Target, a cyanovirin-N domain-containing protein from Claviceps: MSFSITSQNIHLREAHLLYASCLDSEGNWQDCSFDLNDCLGNDNGSFVWDGDNFMDTAANMELDGSVLTATLLDNDGEPVGPRSIDLNERITNSNGQLMFVYYA

Starting nanobody, numbered sequentially rather than by an antibody scheme: EVQLVESGGGVVQPGGSLRLSCAASGFTSSSYKMYWYRQAAGIERELIAAIFSSGSMQYVDSVKGRFTISRDNSENTMYLQMNSLRAEDTGLYYCARRERIPTGGGTRYSEPSWGQGTLVTVSS

Predicted complex (target, then binder):
């Protein structure tokens, strides 16, 4: 499940695009990206998985390893934070591609 | 009230094709995410394809290049075109849908609604 163990050069571009070099099943490094806006949301000032467009109400995005930190707006429009979420919880390296894990 | 109904399953030989449909009714949101899952005997249900609200698509490796997910919002229907079918594709295929929940400053989605499933059998 954890993408960071098999990935290197993990960083953000444009505040919401997760980039990494991901190891594939043949042992080759593949350049990968995933738009976190497709899988992260903001529920009243907290990160939630299975949401979207988290950056619409976020600022000061930073990535430390696999941990994304940001200031989020609550339902009153007030900035709260910093808030953190570990992308290893739901992002995986699948044969050299970053993918969002859906639970059934 | 809300309902997802899968159809299009059946028996097909290896190398064949099927087109699954998932018809949605009773949903009120214009923004939603939809998914196809499958379940083979003795295995946990697994995601095979998703359409994000942005229109972006994700496929697991085992179906990439063979399966295509799509949606027709005017018919409130999602499709899964399955080509080059293999015996390991045999299973019960489910669609699921999450709807966007309006919040003051948040962007979250409901727990998934599930269909009953449609059976796909690939055998010679």

Every structure and every verdict on binding here came from prediction, not measurement.

## Variant 1

The starting design first received p.Ser31Asp/p.Met57Ile/p.Thr107Ser. Of the three binder residues, only Thr107 in CDR3 made steady contact, hydrogen-bonding to the backbone of target Asn42 and Asp52. The variant was predicted to engage the target less strongly than the starting design, which remained the running best. Ser107 still bonded to both target residues and the other two positions stayed out of contact, so the interface offered no clear explanation.

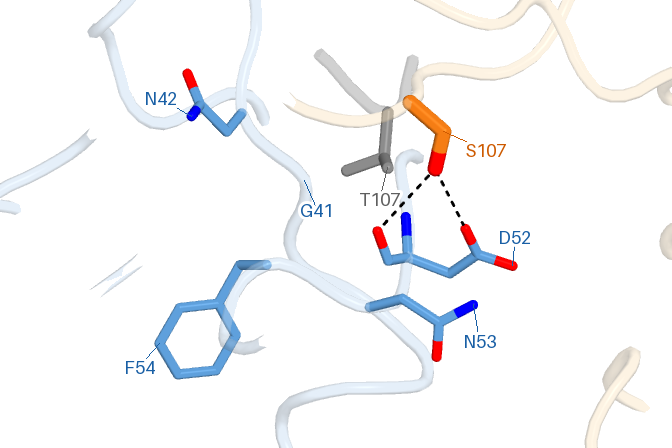
The p.Thr107Ser site, with the old side chain gray, the new one orange and target residues, including Asn42 and Asp52, blue. These views use one predicted model apiece and draw its polar contacts as dashes; a bond that most other predictions lack is treated as absent in the text.

## Variant 2

In p.Thr107Ser/p.Tyr109His, the same serine came with a replacement of CDR3 Tyr109, which lay against target Gly51 and Asp52 and hydrogen-bonded to the latter. The pair was computed to be strongly affinity-reducing. No reliable complex emerged, perhaps because the smaller histidine could not match the reach of the tyrosine.

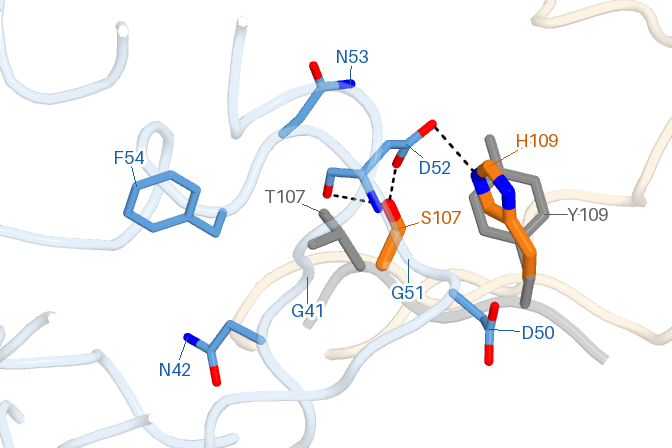
Replacements p.Thr107Ser/p.Tyr109His, with target Asn42, Gly51 and Asp52.

## Variant 3

Next came p.Tyr32Asn/p.Gly105Tyr/p.Thr107Ser. Binder Tyr32 had no steady contact, the Gly105 backbone bonded to target Thr57, and Thr107 held target Asn42 and Asp52. The set was predicted to benefit binding and became the running best. Tyr105 now rested on target Leu73, Asn75, Asp76 and Gly77, while Ser107 kept the backbone pairing with Asn42. An aromatic ring covering surface that glycine could not was the likeliest source of the gain, though it was not tested alone.

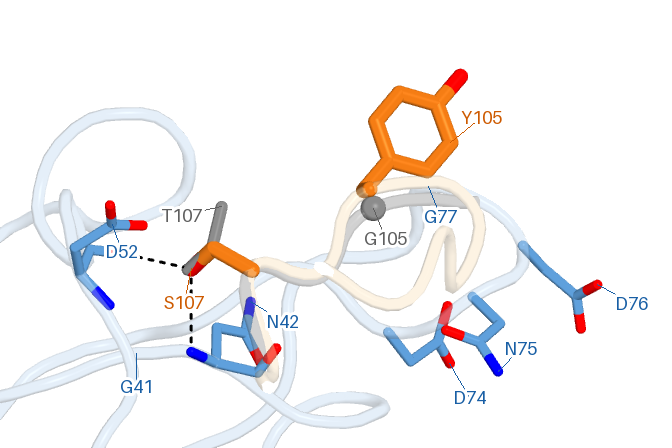
Replacements p.Gly105Tyr/p.Thr107Ser, with target Asn42, Asp52 and Asp74 to Gly77.

## Variant 4

The pair p.Lys33Asn/p.Thr103Gly altered CDR1 Lys33, which bonded to the backbone of target Asp38 and Gly51, and CDR3 Thr103, which only grazed target Asn42, Asp43 and Asn75. The modelled grip was far looser than before, with no dependable docking. Asparagine was probably too short to reach the lysine's partners, and glycine may also have slackened CDR3.

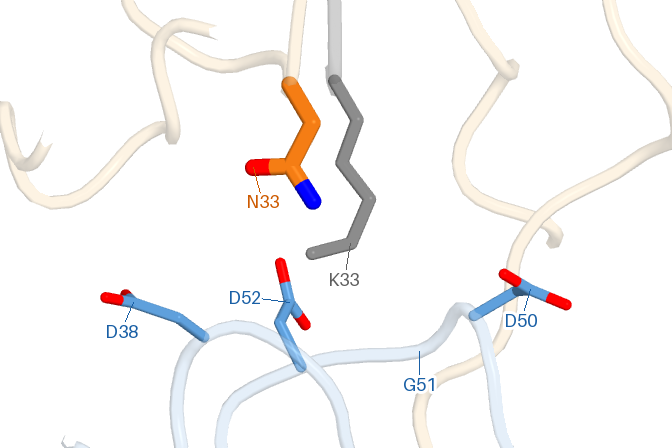
Replacement p.Lys33Asn, with target Asp38, Asp50, Gly51 and Asp52.

## Variant 5

Before p.Tyr35Phe/p.Gln58Val/p.Gly106Ser, binder Tyr35 leaned on target Tyr102, Gln58 lay on target Met99 and bonded to the Phe100 backbone, and Gly106 brushed target Asn42. The variant was predicted to engage far less strongly than the running best and could not be placed with confidence. Valine cannot make glutamine's side-chain hydrogen bond, one plausible cause among the three changes.

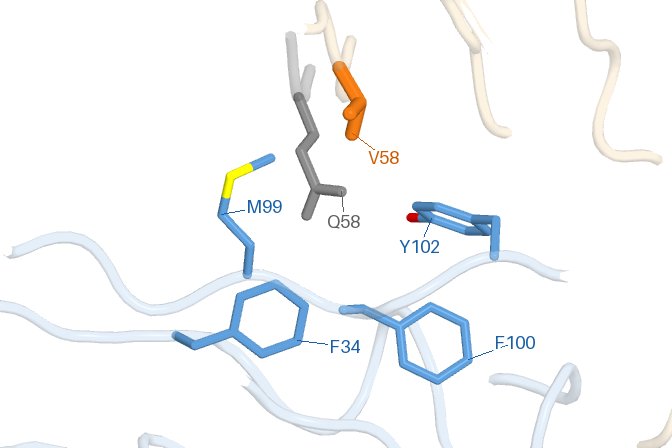
Replacement p.Gln58Val, with target Met99, Phe100 and Tyr102.

## Variant 6

The pair p.Phe52Val/p.Arg108Lys changed CDR2 Phe52, which sat against target Phe34, Asp38 and Tyr102, and CDR3 Arg108, salt-bridged to target Asp43. It was computed to be affinity-enhancing and was carried forward. Val52 touched only target Asp38, while Lys108 kept the bridge and also lay along Asp43. Binder Ser56 gained a bond to target Asp38, and binder Tyr37 settled against target Tyr103. The smaller valine may have let the binder seat better, although the lysine could share the credit.

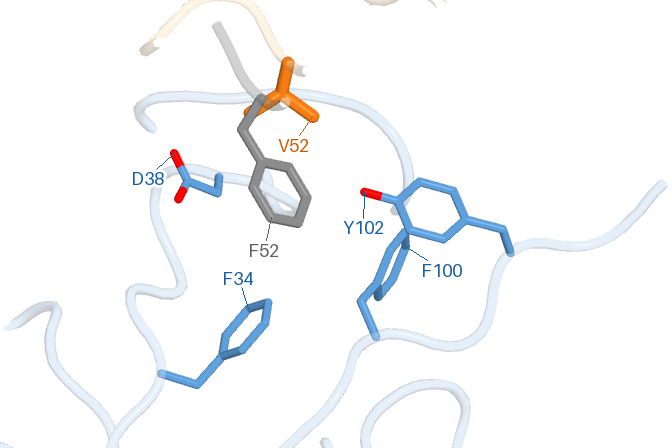
Replacement p.Phe52Val, with target Phe34, Asp38, Phe100 and Tyr102.

## Variant 7

All of p.Gly106Asp/p.Ser107Asn/p.Tyr109Ala fell in CDR3, where Gly106 skimmed target Asn42 and Asn75, Ser107 bonded to the target backbone at Asn42 and Asp52, and Tyr109 covered target Gly51 and Asp52. The set was predicted to be highly detrimental to binding. Asn107 kept only the backbone-to-backbone bonds, Ala109 scarcely reached the target, and Asp106 sat close to target Asp43. Charge repulsion and the missing ring probably outweighed a new bond from Asp106 to the backbone of target Asn44.

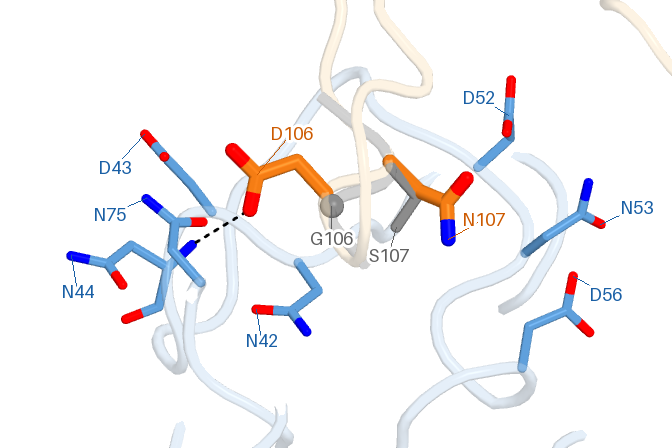
Replacements p.Gly106Asp/p.Ser107Asn, with target Asn42, Asp43, Asn44 and Asp52.

## Variant 8

The set p.Ser56His/p.Arg98His/p.Ser107His replaced Ser56, bonded to target Asp38; Arg98, salt-bridged to target Asp50; and Ser107, bonded to target Asn42 and Asp52. The computed grip was much looser than before. His98 lost the bridge, while the other histidines still found hydrogen bonds. Their bulk may have shifted the binder, since its Tyr37 no longer rested on target Tyr103, nor its Tyr105 on target Thr57.

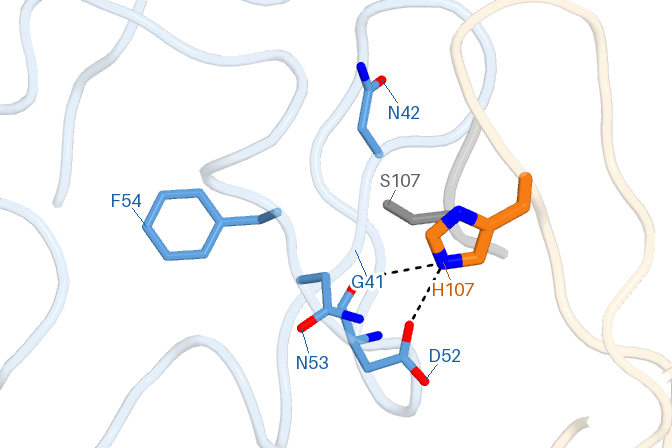
Replacement p.Ser107His, with target Asn42, Asp52 and Phe54.

## Variant 9

Going into p.Val52Tyr/p.Ser54Arg/p.Arg100Tyr, binder Val52 touched target Asp38, Ser54 hydrogen-bonded to it, and Arg100 grazed target Asp52. The variant was modelled as engaging far less strongly than the running best. Tyr52 did bond to target Tyr102 and Arg54 bridged to target Asp35, but binder Tyr37 lost its hold on target Tyr103. Larger CDR2 side chains plausibly made their contacts at the framework's expense.

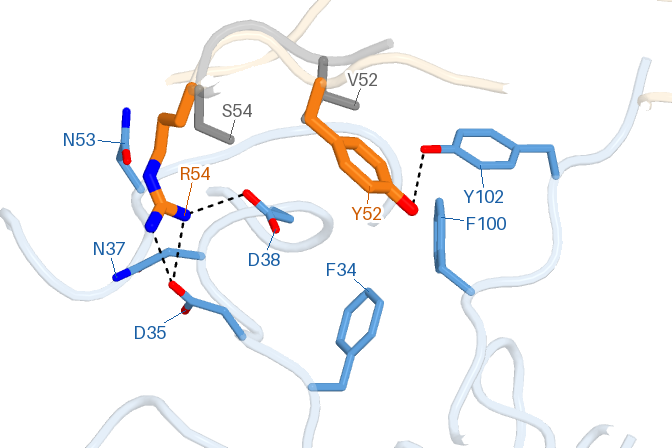
Replacements p.Val52Tyr/p.Ser54Arg, with target Asp35, Asp38 and Tyr102.

## Variant 10

The pair p.Gln58Asp/p.Arg98Asn replaced the glutamine lying across target Met99, Phe100 and Tyr102 and the arginine paired with target Asp50. The prediction was strongly affinity-reducing, with no trustworthy pose. Aspartate is shorter than glutamine and cannot donate a hydrogen bond to the target Phe100 backbone, which may have mattered, but this variant could not separate the two replacements.

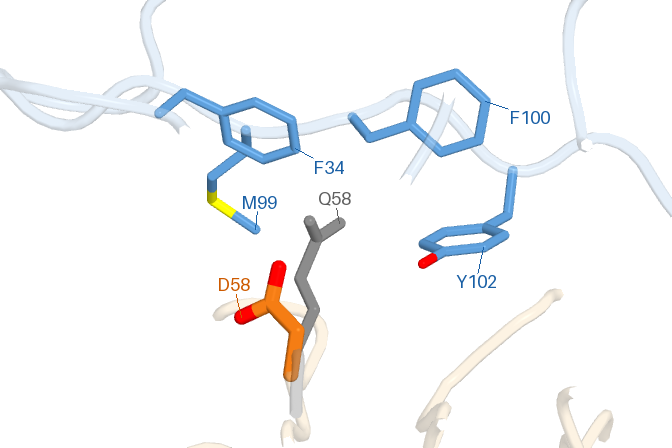
Replacement p.Gln58Asp, laid onto the earlier design's pose, with target Met99, Phe100 and Tyr102.

## Variant 11

Of the CDR3 residues changed in p.Thr103Gly/p.Lys108Arg/p.Pro112Ala, Thr103 brushed target Asn75, Lys108 bridged to target Asp43, and Pro112 had no steady contact. The set was expected to harm binding severely. Arg108 kept the bridge, yet binder Arg98 lost its own to target Asp50, and binder Tyr37 lost its packing against target Tyr103. Adding a glycine while removing a proline may have left the loop too flexible.

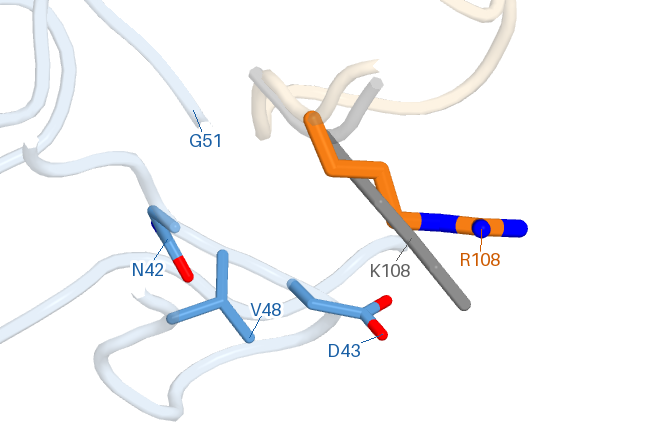
Replacement p.Lys108Arg, with target Asn42, Asp43 and Val48.

## Variant 12

In p.Met57Ile/p.Arg98Asn/p.Gly104Pro, only Arg98 had a steady partner, target Asp50. The predicted grip was tighter than before, and the variant became the running best. None of the new residues made steady contact, so the interface did not explain the gain, though the salt bridge was evidently dispensable. Proline may have stiffened CDR3 beside Tyr105. The result also made Asp58 the likelier culprit in variant 10.

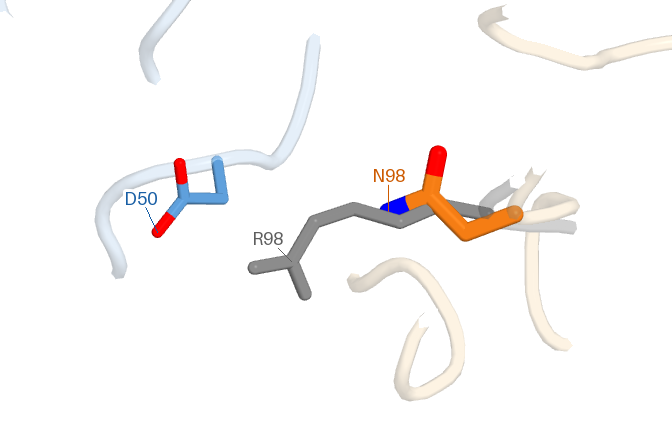
Replacement p.Arg98Asn, with target Asp50.

## Variant 13

The set p.Val52Phe/p.Asn98Arg/p.Ser107Thr restored three starting residues. Val52 had touched target Asp38, Asn98 nothing steadily, and Ser107 target Asn42 and Asp52. The variant was predicted to engage less strongly than the running best. Yet Phe52 added contacts with target Phe34, Phe100 and Tyr102, Arg98 regained its bridge, and Thr107 kept the serine's bonds. The contacts did not explain the loss, although a cost of bulk at binder position 52 would fit variants 6 and 9.

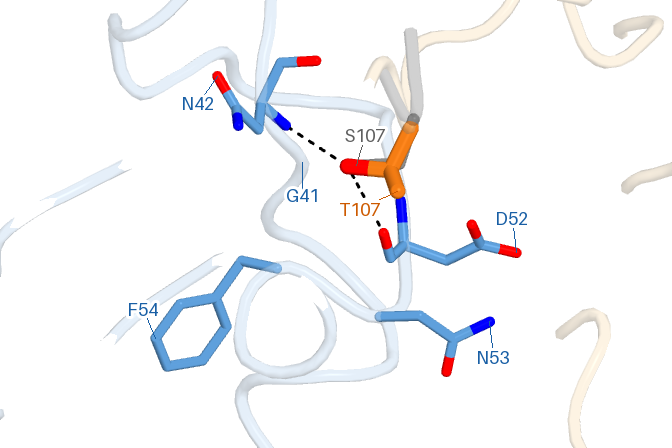
Replacement p.Ser107Thr, with target Asn42, Asp52 and Asn53.

## Variant 14

Before p.Tyr105Asp/p.Gly106Tyr/p.Tyr109Lys, Tyr105 covered target Thr57, Leu73, Asp76 and Gly77, Gly106 skimmed target Asn42, and Tyr109 lay on target Gly51 and Asp52. The set was computed to be sharply affinity-reducing, and no convincing complex formed. Losing both existing rings probably removed much of the CDR3 packing, and Asp105 may have been repelled by target Asp76.

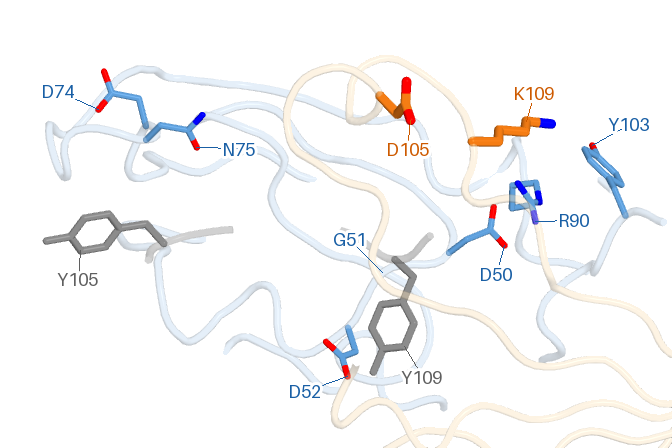
Replacements p.Tyr105Asp/p.Tyr109Lys, laid onto the earlier design's pose, with target Gly51, Asp52, Asp74 and Asn75.

## Variant 15

The set p.Ser54Thr/p.Gln58Met/p.Tyr105Arg altered the serine bonded to target Asp38, the glutamine bonded to target Phe100, and the tyrosine on the patch around target Leu73. It was predicted to be very detrimental to binding and gave no reliable pose. Methionine lacks the amide and arginine the aromatic ring, and either loss could have been responsible, as could crowding by threonine.

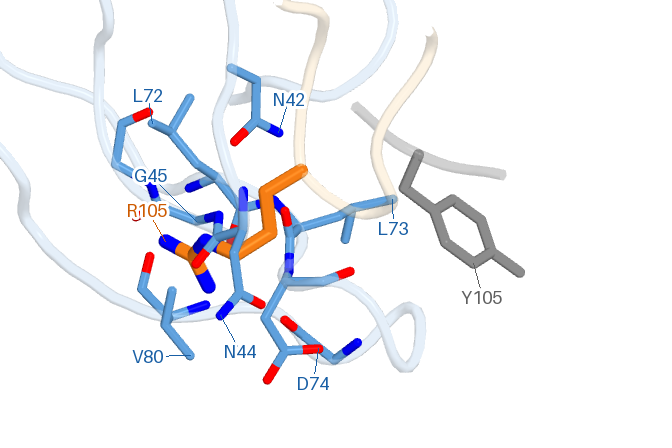
Replacement p.Tyr105Arg, laid onto the earlier design's pose, with target Leu73, Asp74 and Glu78.

## Variant 16

With p.Ser56Tyr/p.Arg100Asn, the binder exchanged a serine bonded to target Asp38 and an arginine that just reached target Asp52. The modelled grip was far looser than before. Tyr56 lay on target Phe34 and Asp38 without the hydrogen bond, binder Val52 lost contact with Asp38, and Asn100 remained marginal. As with histidine in variant 8, a ring at position 56 probably crowded the site.

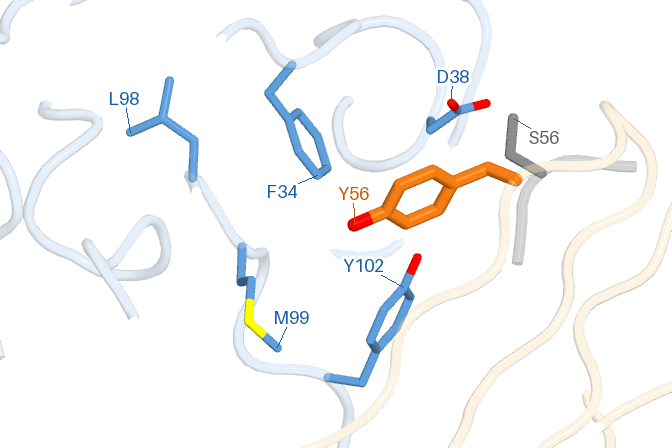
Replacement p.Ser56Tyr, with target Phe34, Asp38 and Tyr102.

## Variant 17

The pair p.Lys33Asn/p.Gly106Asn replaced Lys33, bonded to the backbone of target Asp38, Asp50 and Gly51, and Gly106, which grazed target Asn42. The variant was predicted to engage far less strongly than the running best. Asn106 reached target Asp43, Asn44 and Asn75, but Asn33 made no steady contact. Together with variant 4, this suggested a need for the lysine's long, charged side chain, though Asn106 may also have strained the loop.

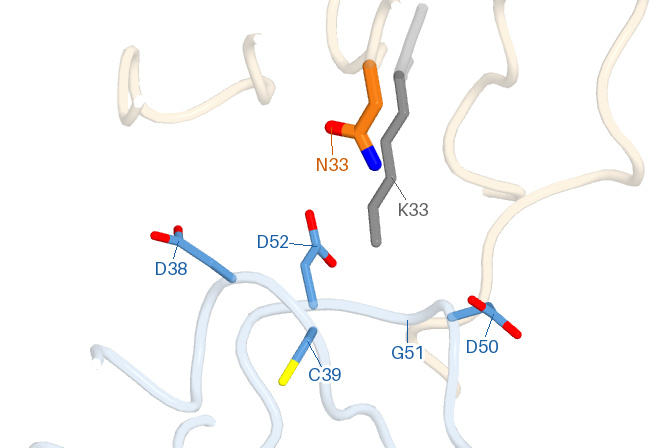
Replacement p.Lys33Asn, with target Asp38, Asp50 and Gly51.

## The overall best and what the target wants

Variant 12 was the overall best, with a confidently modelled interface and far better predicted binding than the start. It carried p.Tyr32Asn/p.Phe52Val/p.Met57Ile/p.Arg98Asn/p.Gly104Pro/p.Gly105Tyr/p.Thr107Ser/p.Arg108Lys, accumulated from variants 3, 6 and 12.

Final sequence: EVQLVESGGGVVQPGGSLRLSCAASGFTSSSNKMYWYRQAAGIERELIAAIVSSGSIQYVDSVKGRFTISRDNSENTMYLQMNSLRAEDTGLYYCARNERIPTPYGSKYSEPSWGQGTLVTVSS

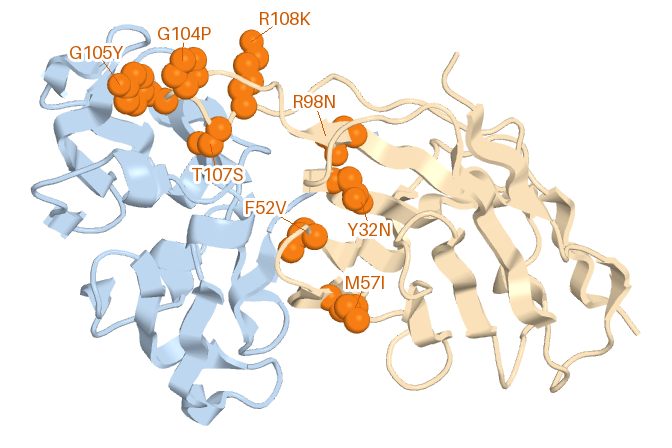
The whole final complex, with the target pale blue, the binder pale orange and side chains that differ from the start as orange spheres.

Since no replacement was tried alone, each preference is an inference. The predictions favored two long hydrogen-bond donors aimed at the target's backbone: binder Lys33 at Asp38, Asp50 and Gly51, and binder Gln58 at Phe100. In CDR3 they favored tyrosine at 105 against the target's Leu73 patch, tyrosine at 109 over target Gly51 and Asp52, a small residue at 107 pairing with the target backbone, and a positive charge at 108, lysine in the best design, facing target Asp43. Around target Asp38 they favored compact binder side chains, valine at 52 and serines at 54 and 56. Binder Tyr35, Tyr37, Leu47, Ala50 and Trp114 supplied an aromatic and hydrophobic bed for the target's tail, Tyr102 to Ala104.

The predictions went against variants with bulk at binder positions 52, 54 or 56, a charge at 105, glycine at 103, or any of the tested replacements of Gly106, including an aspartate beside target Asp43. They did not require a salt bridge from binder position 98, and added contacts alone were a poor guide to improvement.